# Reading an antibody interface on an NTF2 family protein

An aspartate flanked by two glutamines marks this site, placing a negative charge on a short loop between two strands. The target is a nuclear transport factor 2 (NTF2) family protein from Cytophagales, and the binder is an antibody Fv. Every structure and binding effect here is computed by a predictive model, not measured.

Target sequence: MSTLEEIQLVEQRLREAMLGSNIEELDALLSDELLVTGPDGKLVGKADDLAAHRTGIVRIESMVPQETIIKILPETAVVFALMAMQGFIQDQAFAGLYRYTRVWSRQTGNWQIVAAHISPAT

Starting design: VH: EVQLVQSGAEVKKPGSSVKVSCKASGGSLRLSSSSWVRQAPGQGLEWMGGIVTYFVQANYAQKFQGRVTITADESTSTAYMELSSLRSEDTAVYYCARARDDEPGEFIWGQGTLVTVSS VL: NFMLTQPHSVSESPGKTVTISCTRSSGSISGYYVYWYQQRPGSAPTTVIYRNNNRPSGVPDRFSGSIDSSSNSASLTISGLKTEDEADYYCQSSDVTELLKVFGGGTKLTVL

Backbone model:
Amino acid sequence: MSTLEEIQLVEQRLREAMLGSNIEELDALLSDELLVTGPDGKLVGKADDLAAHRTGIVRIESMVPQETIIKILPETAVVFALMAMQGFIQDQAFAGLYRYTRVWSRQTGNWQIVAAHISPAT
Amino acid sequence: EVQLVQSGAEVKKPGSSVKVSCKASGGSLRLSSSSWVRQAPGQGLEWMGGIVTYFVQANYAQKFQGRVTITADESTSTAYMELSSLRSEDTAVYYCARARDDEPGEFIWGQGTLVTVSS
Amino acid sequence: NFMLTQPHSVSESPGKTVTISCTRSSGSISGYYVYWYQQRPGSAPTTVIYRNNNRPSGVPDRFSGSIDSSSNSASLTISGLKTEDEADYYCQSSDVTELLKVFGGGTKLTVL
Repeated sequence: MSTLEEIQLVEQRLREAMLGSNIEELDALLSDELLVTGPDGKLVGKADDLAAHRTGIVRIESMVPQETIIKILPETAVVFALMAMQGFIQDQAFAGLYRYTRVWSRQTGNWQIVAAHISPAT
Repeated sequence: EVQLVQSGAEVKKPGSSVKVSCKASGGSLRLSSSSWVRQAPGQGLEWMGGIVTYFVQANYAQKFQGRVTITADESTSTAYMELSSLRSEDTAVYYCARARDDEPGEFIWGQGTLVTVSS
Repeated sequence: NFMLTQPHSVSESPGKTVTISCTRSSGSISGYYVYWYQQRPGSAPTTVIYRNNNRPSGVPDRFSGSIDSSSNSASLTISGLKTEDEADYYCQSSDVTELLKVFGGGTKLTVL
């Protein structure tokens, strides 16, 4: 399996884990060192992300990739994904188009997300 | 314990605007959502709109589209609802509601803000 | 847009059981959570049921919520009625596609 195919697979696993709020899969795919810059400009770590799914603060109803660009580097991949999303934050509906940048690393032996940025897209 | 404290009652003339604040104590607005609901005298509860703070996304009931603006300021844990082009039928108690930080889905309500629109 | 229809009023004697219905006009009642709020005269609403059938701390276990997909409705059931339960009750649900929350028209509960 090529590195590109590996990244496509872990990206699909991530989407399925987010849609299903699958804590075990999210724990496996997220680095303990993860930092995410949210659309509000603030940094959150893995623990807060997992807690949001575990408690039901976040419920994603639909997550459909519109564009995906994957750049392969040594032991690293950078993914730019344009996502159409619908769901609820604390039971209030949201819907929109969002640009994700995710950095995957294989330094631990498995692909894990070490950094991400989420921005609204026009 | 999250509590919601709203700004005080207001008397307004037709055609003016009102901005009601809703301050949350004991919690952050990050990853939280605020709804605004009004109740005219003798009437039921009417959802006006809300905001998803994480995405800075406000949504409004069609009836209020174009007249209502809902915002949030995370640094002060305060949500705002501004209603413009006021009419006498906008006389109502305006409530904010927000889910508890420790029990998502369980909403708590502010004390309400009476807005009276009279000529 | 959808509507939630509640009976205008219900009444029952202390110690008895009352059920307040909430019927969704379009879309499935089972597709989205239903919430129930109690409002006493002159007071802000308070939550008595959230996410279909969960009770906030401090709400007695004689309050319960249920969903009936076949009638496309939700119900609030109050057993062992007490005079303090006399209030207006509102159901609420939402729709992710329309980004809306909708309240029912409210039900006045009288305890005779």

Binder residues carry HC (heavy chain) or LC (light chain), and residues without a prefix belong to the target. Numbering is sequential along each chain. Each design is compared with the reference, the best design so far.

At the start, that aspartate, D91, forms a salt bridge with LC R51 and a hydrogen bond with LC Y35. CDR-H2 covers a more hydrophobic patch around P39, I89, F94 and Y98.

## The strand leading into the D91 loop

The first design combines HC S32->M, HC G105->P and LC S94->D. The original residues make only glancing contact: HC S32 with I89 and Q90, HC G105 with D91, and LC S94 with F88. The predicted verdict is inconsequential, so the reference stays. HC M32 makes a backbone hydrogen bond to Q90 and LC D94 rests against F88, while HC P104 loses T55 and I57. Gains and losses may cancel.

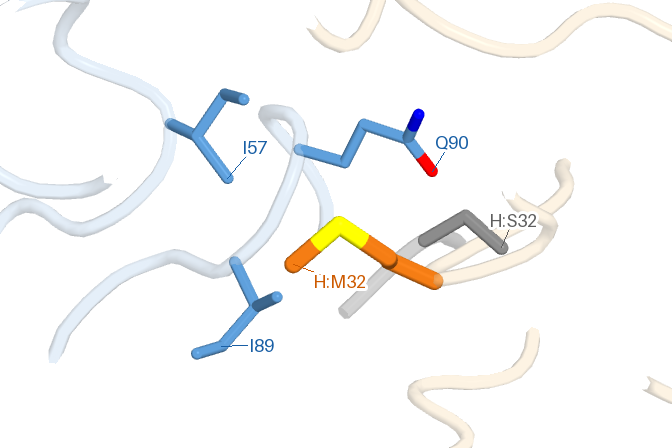
HC S32->M beside target I57, I89 and Q90, with the old side chain gray, the new one orange and target residues blue. Only one of the repeated predictions is pictured each time, with dashes for its possible hydrogen bonds; the description keeps to bonds found in a majority of the models.

LC V96->L enlarges a CDR-L3 residue lying against Q86, G87, F88 and A93. If tested, it is expected to come out level with the reference, and it is not kept. Leucine holds those contacts and reaches E61, while LC L99 loses F94. There seems to be room for an extra carbon, but little reward.

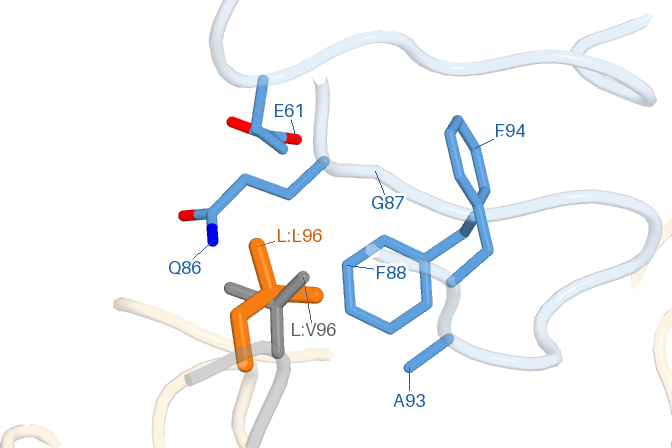
LC V96->L among target E61, Q86, F88 and A93.

## The hydrophobic patch under CDR-H2

HC F55->D replaces a ring that contacts P39, I89, F94 and Y98. Versus the reference, it is predicted to bind far worse and is dropped. The model cannot place this binder reliably, so no new contacts can be read. Aspartate probably leaves the patch unfilled and brings a charge that is costly to bury.

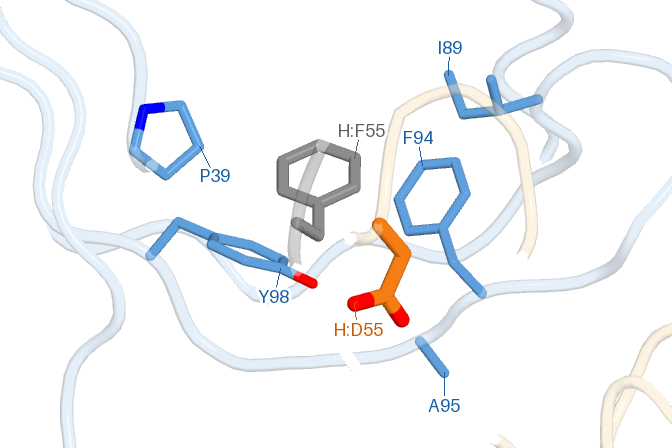
HC F55->D, overlaid on the reference pose, with target P39, I89, F94 and Y98.

HC V52->T comes with HC E106->G. The valine touches I89 and Q92, while the glutamate has no lasting target contact. It would seem that the pair leaves predicted affinity much lower, so neither is kept. Threonine retains I89 but loses Q92. Its hydroxyl may suit this spot less than valine's methyl, or glycine may loosen CDR-H3; the effects cannot be separated.

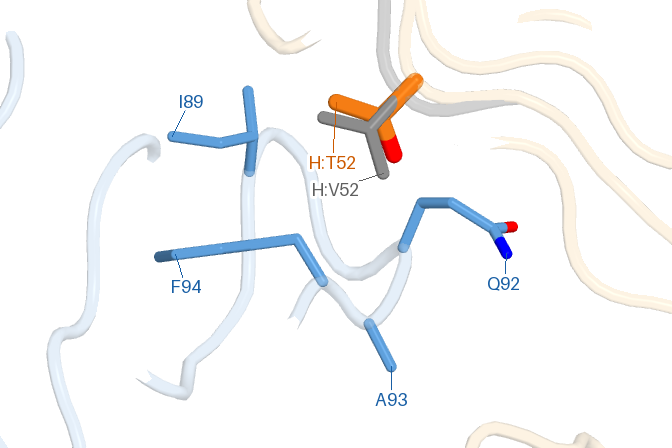
HC V52->T near target I89, Q92, A93 and F94.

## Around F88 and D91

The next design joins HC Y54->L, LC R51->Q and LC V96->R. The tyrosine lies on G38 and P39, the arginine bonds to D91 and the G56 backbone, and the valine covers Q86 to F88 and A93. The predicted call is sharply reduced binding, and the reference stands. LC R96 gains a salt bridge to E61 and a hydrogen bond to Q86, but HC L54 loses G38 and LC Q51 only grazes D91. The losses plausibly outweigh the new bonds, though no single substitution can be blamed.

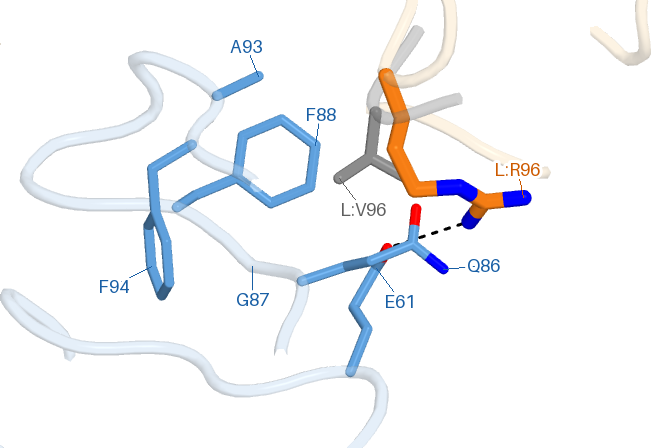
LC V96->R with target E61, Q86 and F88.

LC V96->I is tried alone at that same valine, over Q86 to F88 and A93. Modelled binding holds steady, and valine stays. Isoleucine gains E61 and gives up A93. Together with leucine, it suggests that similar aliphatic side chains are interchangeable here.

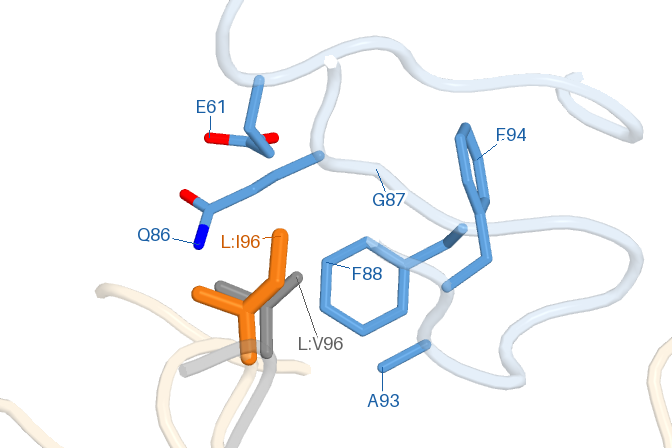
LC V96->I with target E61, Q86, G87, F88 and A93.

HC A99->V, HC F107->V and LC S94->R surround the target loop. The alanine touches Q90, the phenylalanine touches D91, and the serine skims F88. The computed verdict is strongly detrimental, and the set is discarded. LC R94 hydrogen-bonds to the D91 backbone and HC V99 keeps Q90, but HC V107 loses its contact. HC P104 also leaves T55 and I57, and LC Y32 leaves F88. Redistributing bulk here may unsettle the neighboring loops.

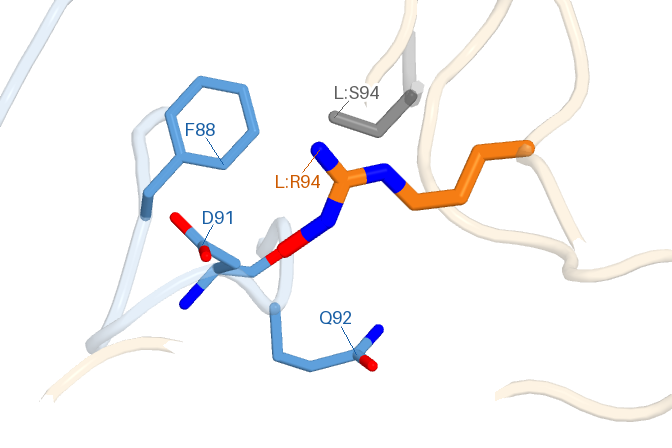
LC S94->R beside target F88, D91 and Q92.

## Behind the contact residues

HC L29->S, HC V56->N and LC E98->L change residues with no persistent target contact. If tested, this design is predicted to come out ahead, and it becomes the reference. The new residues make no steady contact either, but HC F55 now reaches I118 and P120. A subtle shift in loop shape is possible, although the contacts do not reveal which substitution matters.

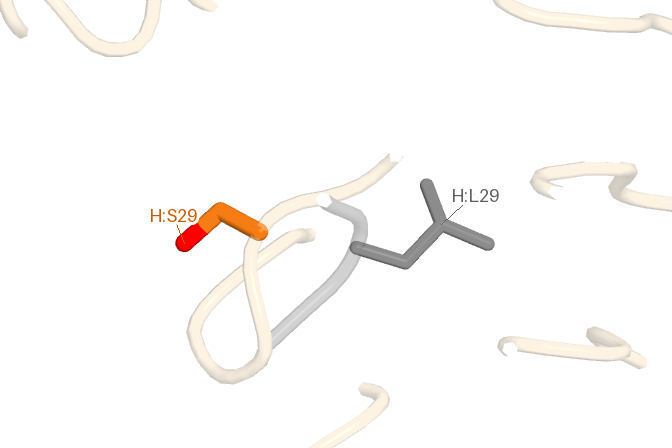
HC L29->S, with no target residue near enough to draw.

## From T55 and I57 across to D91

HC P104->H alters a CDR-H3 proline resting on T55 and I57. Versus the new reference, it is predicted to bind much worse, so proline stays. Histidine finds no stable contact, despite gains elsewhere in the interface. Proline's compact ring likely both fits this surface and restrains the loop.

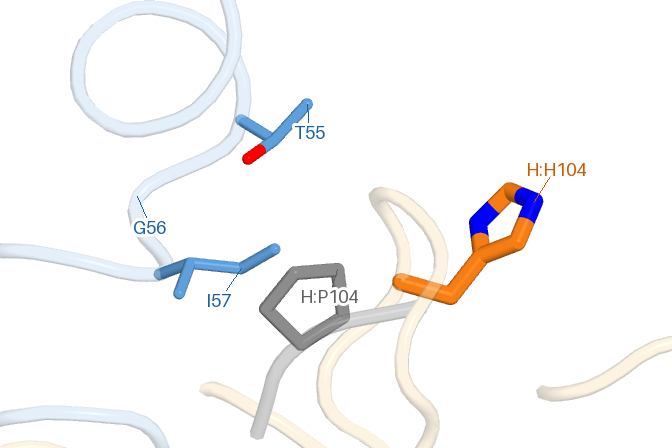
HC P104->H beside target T55, G56 and I57.

LC Y32->V and LC Y35->K replace a tyrosine touching F88 and one hydrogen-bonded to D91, respectively. The pair appears to leave computed affinity lower and is not carried forward. LC K35 and LC K101 both form salt bridges with D91, but LC V32 loses F88 and LC R51 loses its bond to G56. Extra charge pairing apparently does not repay the lost ring contacts and hydrogen bonds.

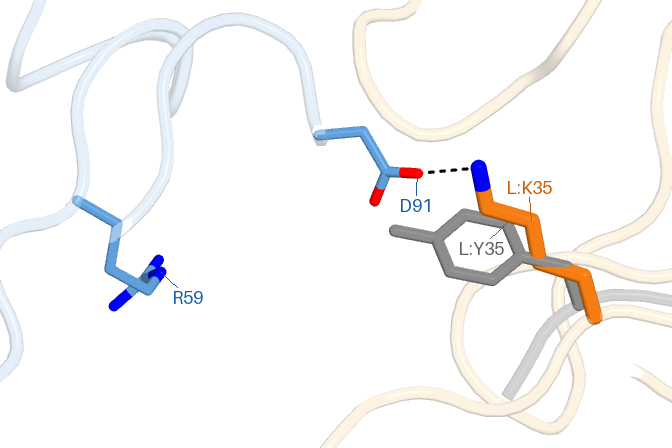
LC Y35->K with target R59 and D91.

## The CDR-H1 edge

HC R30->Y replaces an arginine that forms a salt bridge with D40 and leans on V44. The predicted call is enhanced binding, making this the reference. Tyrosine gives up the salt bridge, keeps V44 and adds D48, while HC Y54 gains I118. Salt bridges at an interface edge compete with water, so a ring against V44 may be worth more.

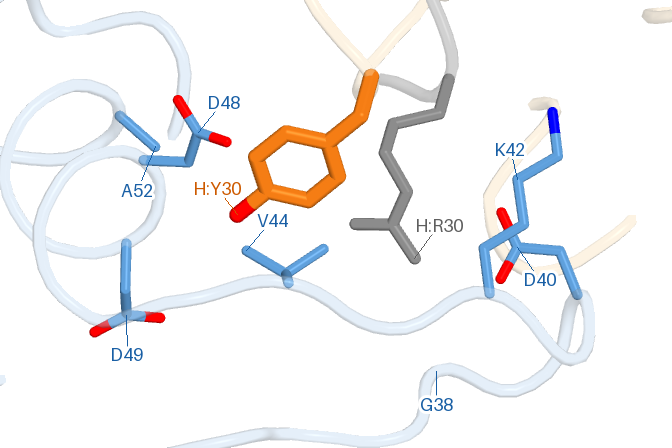
HC R30->Y near target D40, K42, V44 and D48.

HC L31->M and HC S34->Y are tried together. The leucine currently touches I57 and I89, and the serine brushes Q92. Modelled binding rises, and both enter the reference. Methionine keeps only I57, and tyrosine still just brushes Q92. Elsewhere, HC S29 hydrogen-bonds to K42 and HC N59 to the A93 backbone, while HC Y30 loses D48 and HC F55 loses P120. The benefit may be indirect and cannot be assigned to either substitution.

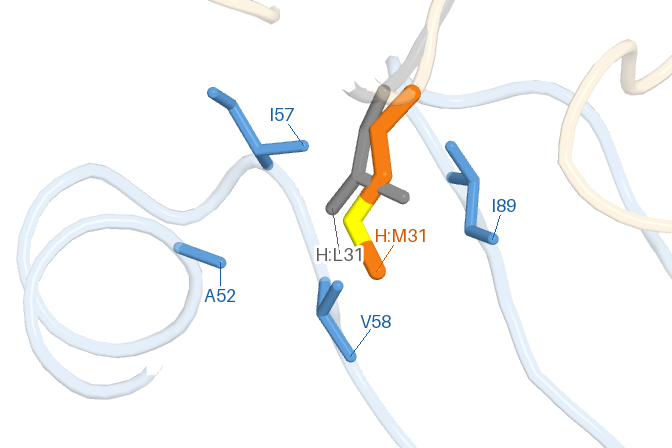
HC L31->M among target A52, I57, V58 and I89.

## The heavy chain around I89 and Q90

HC Y54->P changes a ring that now spans G38, P39, D40, I89 and I118. The predicted verdict is severely detrimental, and tyrosine stays. Proline only skims P39, D40 and I89, and neighboring HC F55 loses I89. It is probably too small to cover this surface and may also distort CDR-H2.

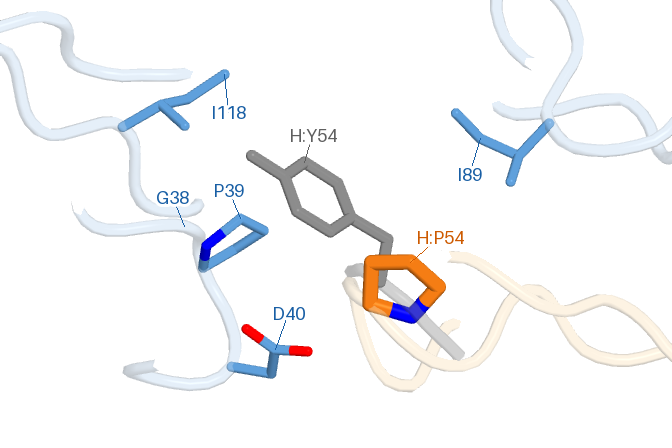
HC Y54->P with target G38, P39, D40, I89 and I118.

HC D101->H replaces an aspartate in marginal contact with I57 and Q90. If tested, it is expected to match the reference, which is unchanged. Histidine settles against I57 and HC M31 gains I89, but these contacts seem to add little.

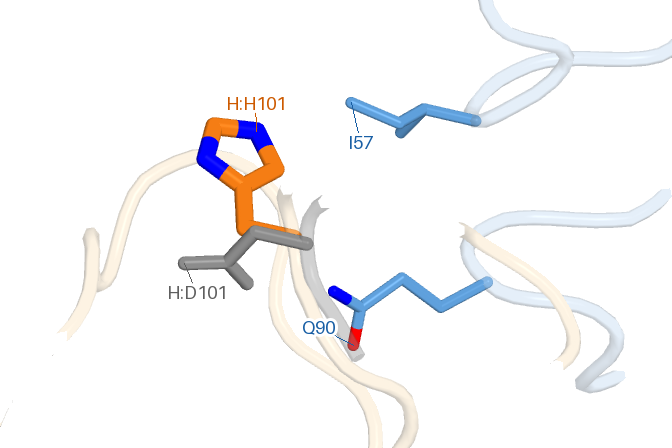
HC D101->H beside target I57 and Q90.

HC V52->Y changes the valine lying against I89 and Q92. Versus the reference, it is predicted to bind far worse and is dropped. No reliable binding arrangement emerges, plausibly because the ring cannot fit a space suited to valine.

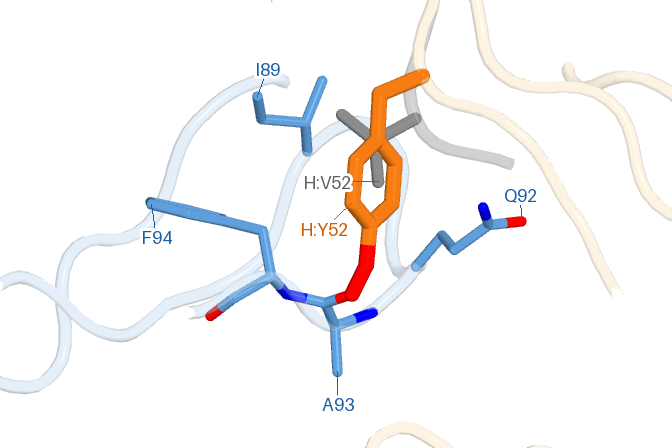
HC V52->Y near target I89, Q92, A93 and F94.

## The whole interface

The best design carries HC L29->S, HC R30->Y, HC L31->M, HC S34->Y, HC V56->N and LC E98->L. It is predicted to bind far better than the start, with a confidently modelled interface.

Final design: VH: EVQLVQSGAEVKKPGSSVKVSCKASGGSSYMSSYSWVRQAPGQGLEWMGGIVTYFNQANYAQKFQGRVTITADESTSTAYMELSSLRSEDTAVYYCARARDDEPGEFIWGQGTLVTVSS VL: NFMLTQPHSVSESPGKTVTISCTRSSGSISGYYVYWYQQRPGSAPTTVIYRNNNRPSGVPDRFSGSIDSSSNSASLTISGLKTEDEADYYCQSSDVTLLLKVFGGGTKLTVL

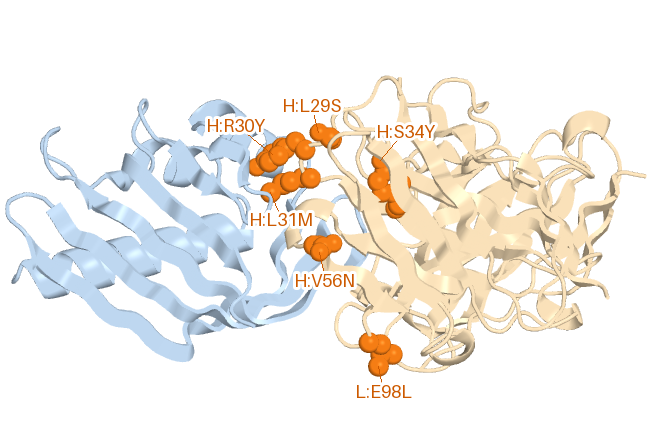
The final complex, with the target pale blue, the binder pale orange and side chains that differ from the start as orange spheres.

The predictions favor aromatic rings at HC 54 and HC 55 over the patch formed by P39, I89, F94, Y98 and I118. They also favor a small nonpolar valine at HC 52, proline at HC 104 against T55 and I57, and tyrosine over arginine at HC 30, beside V44. Around D91 and F88, they support keeping LC R51, LC Y35, LC Y32 and HC F107, although that evidence comes from combined substitutions. LC 96 accepts valine, leucine or isoleucine.

The predictions argue against an acid at HC 55, bulk at HC 52, proline at HC 54, and trading established contacts around D91 for new charge pairs. The predicted gains come from CDR-H1 and from positions just outside the contact surface, with the central contact residues left intact.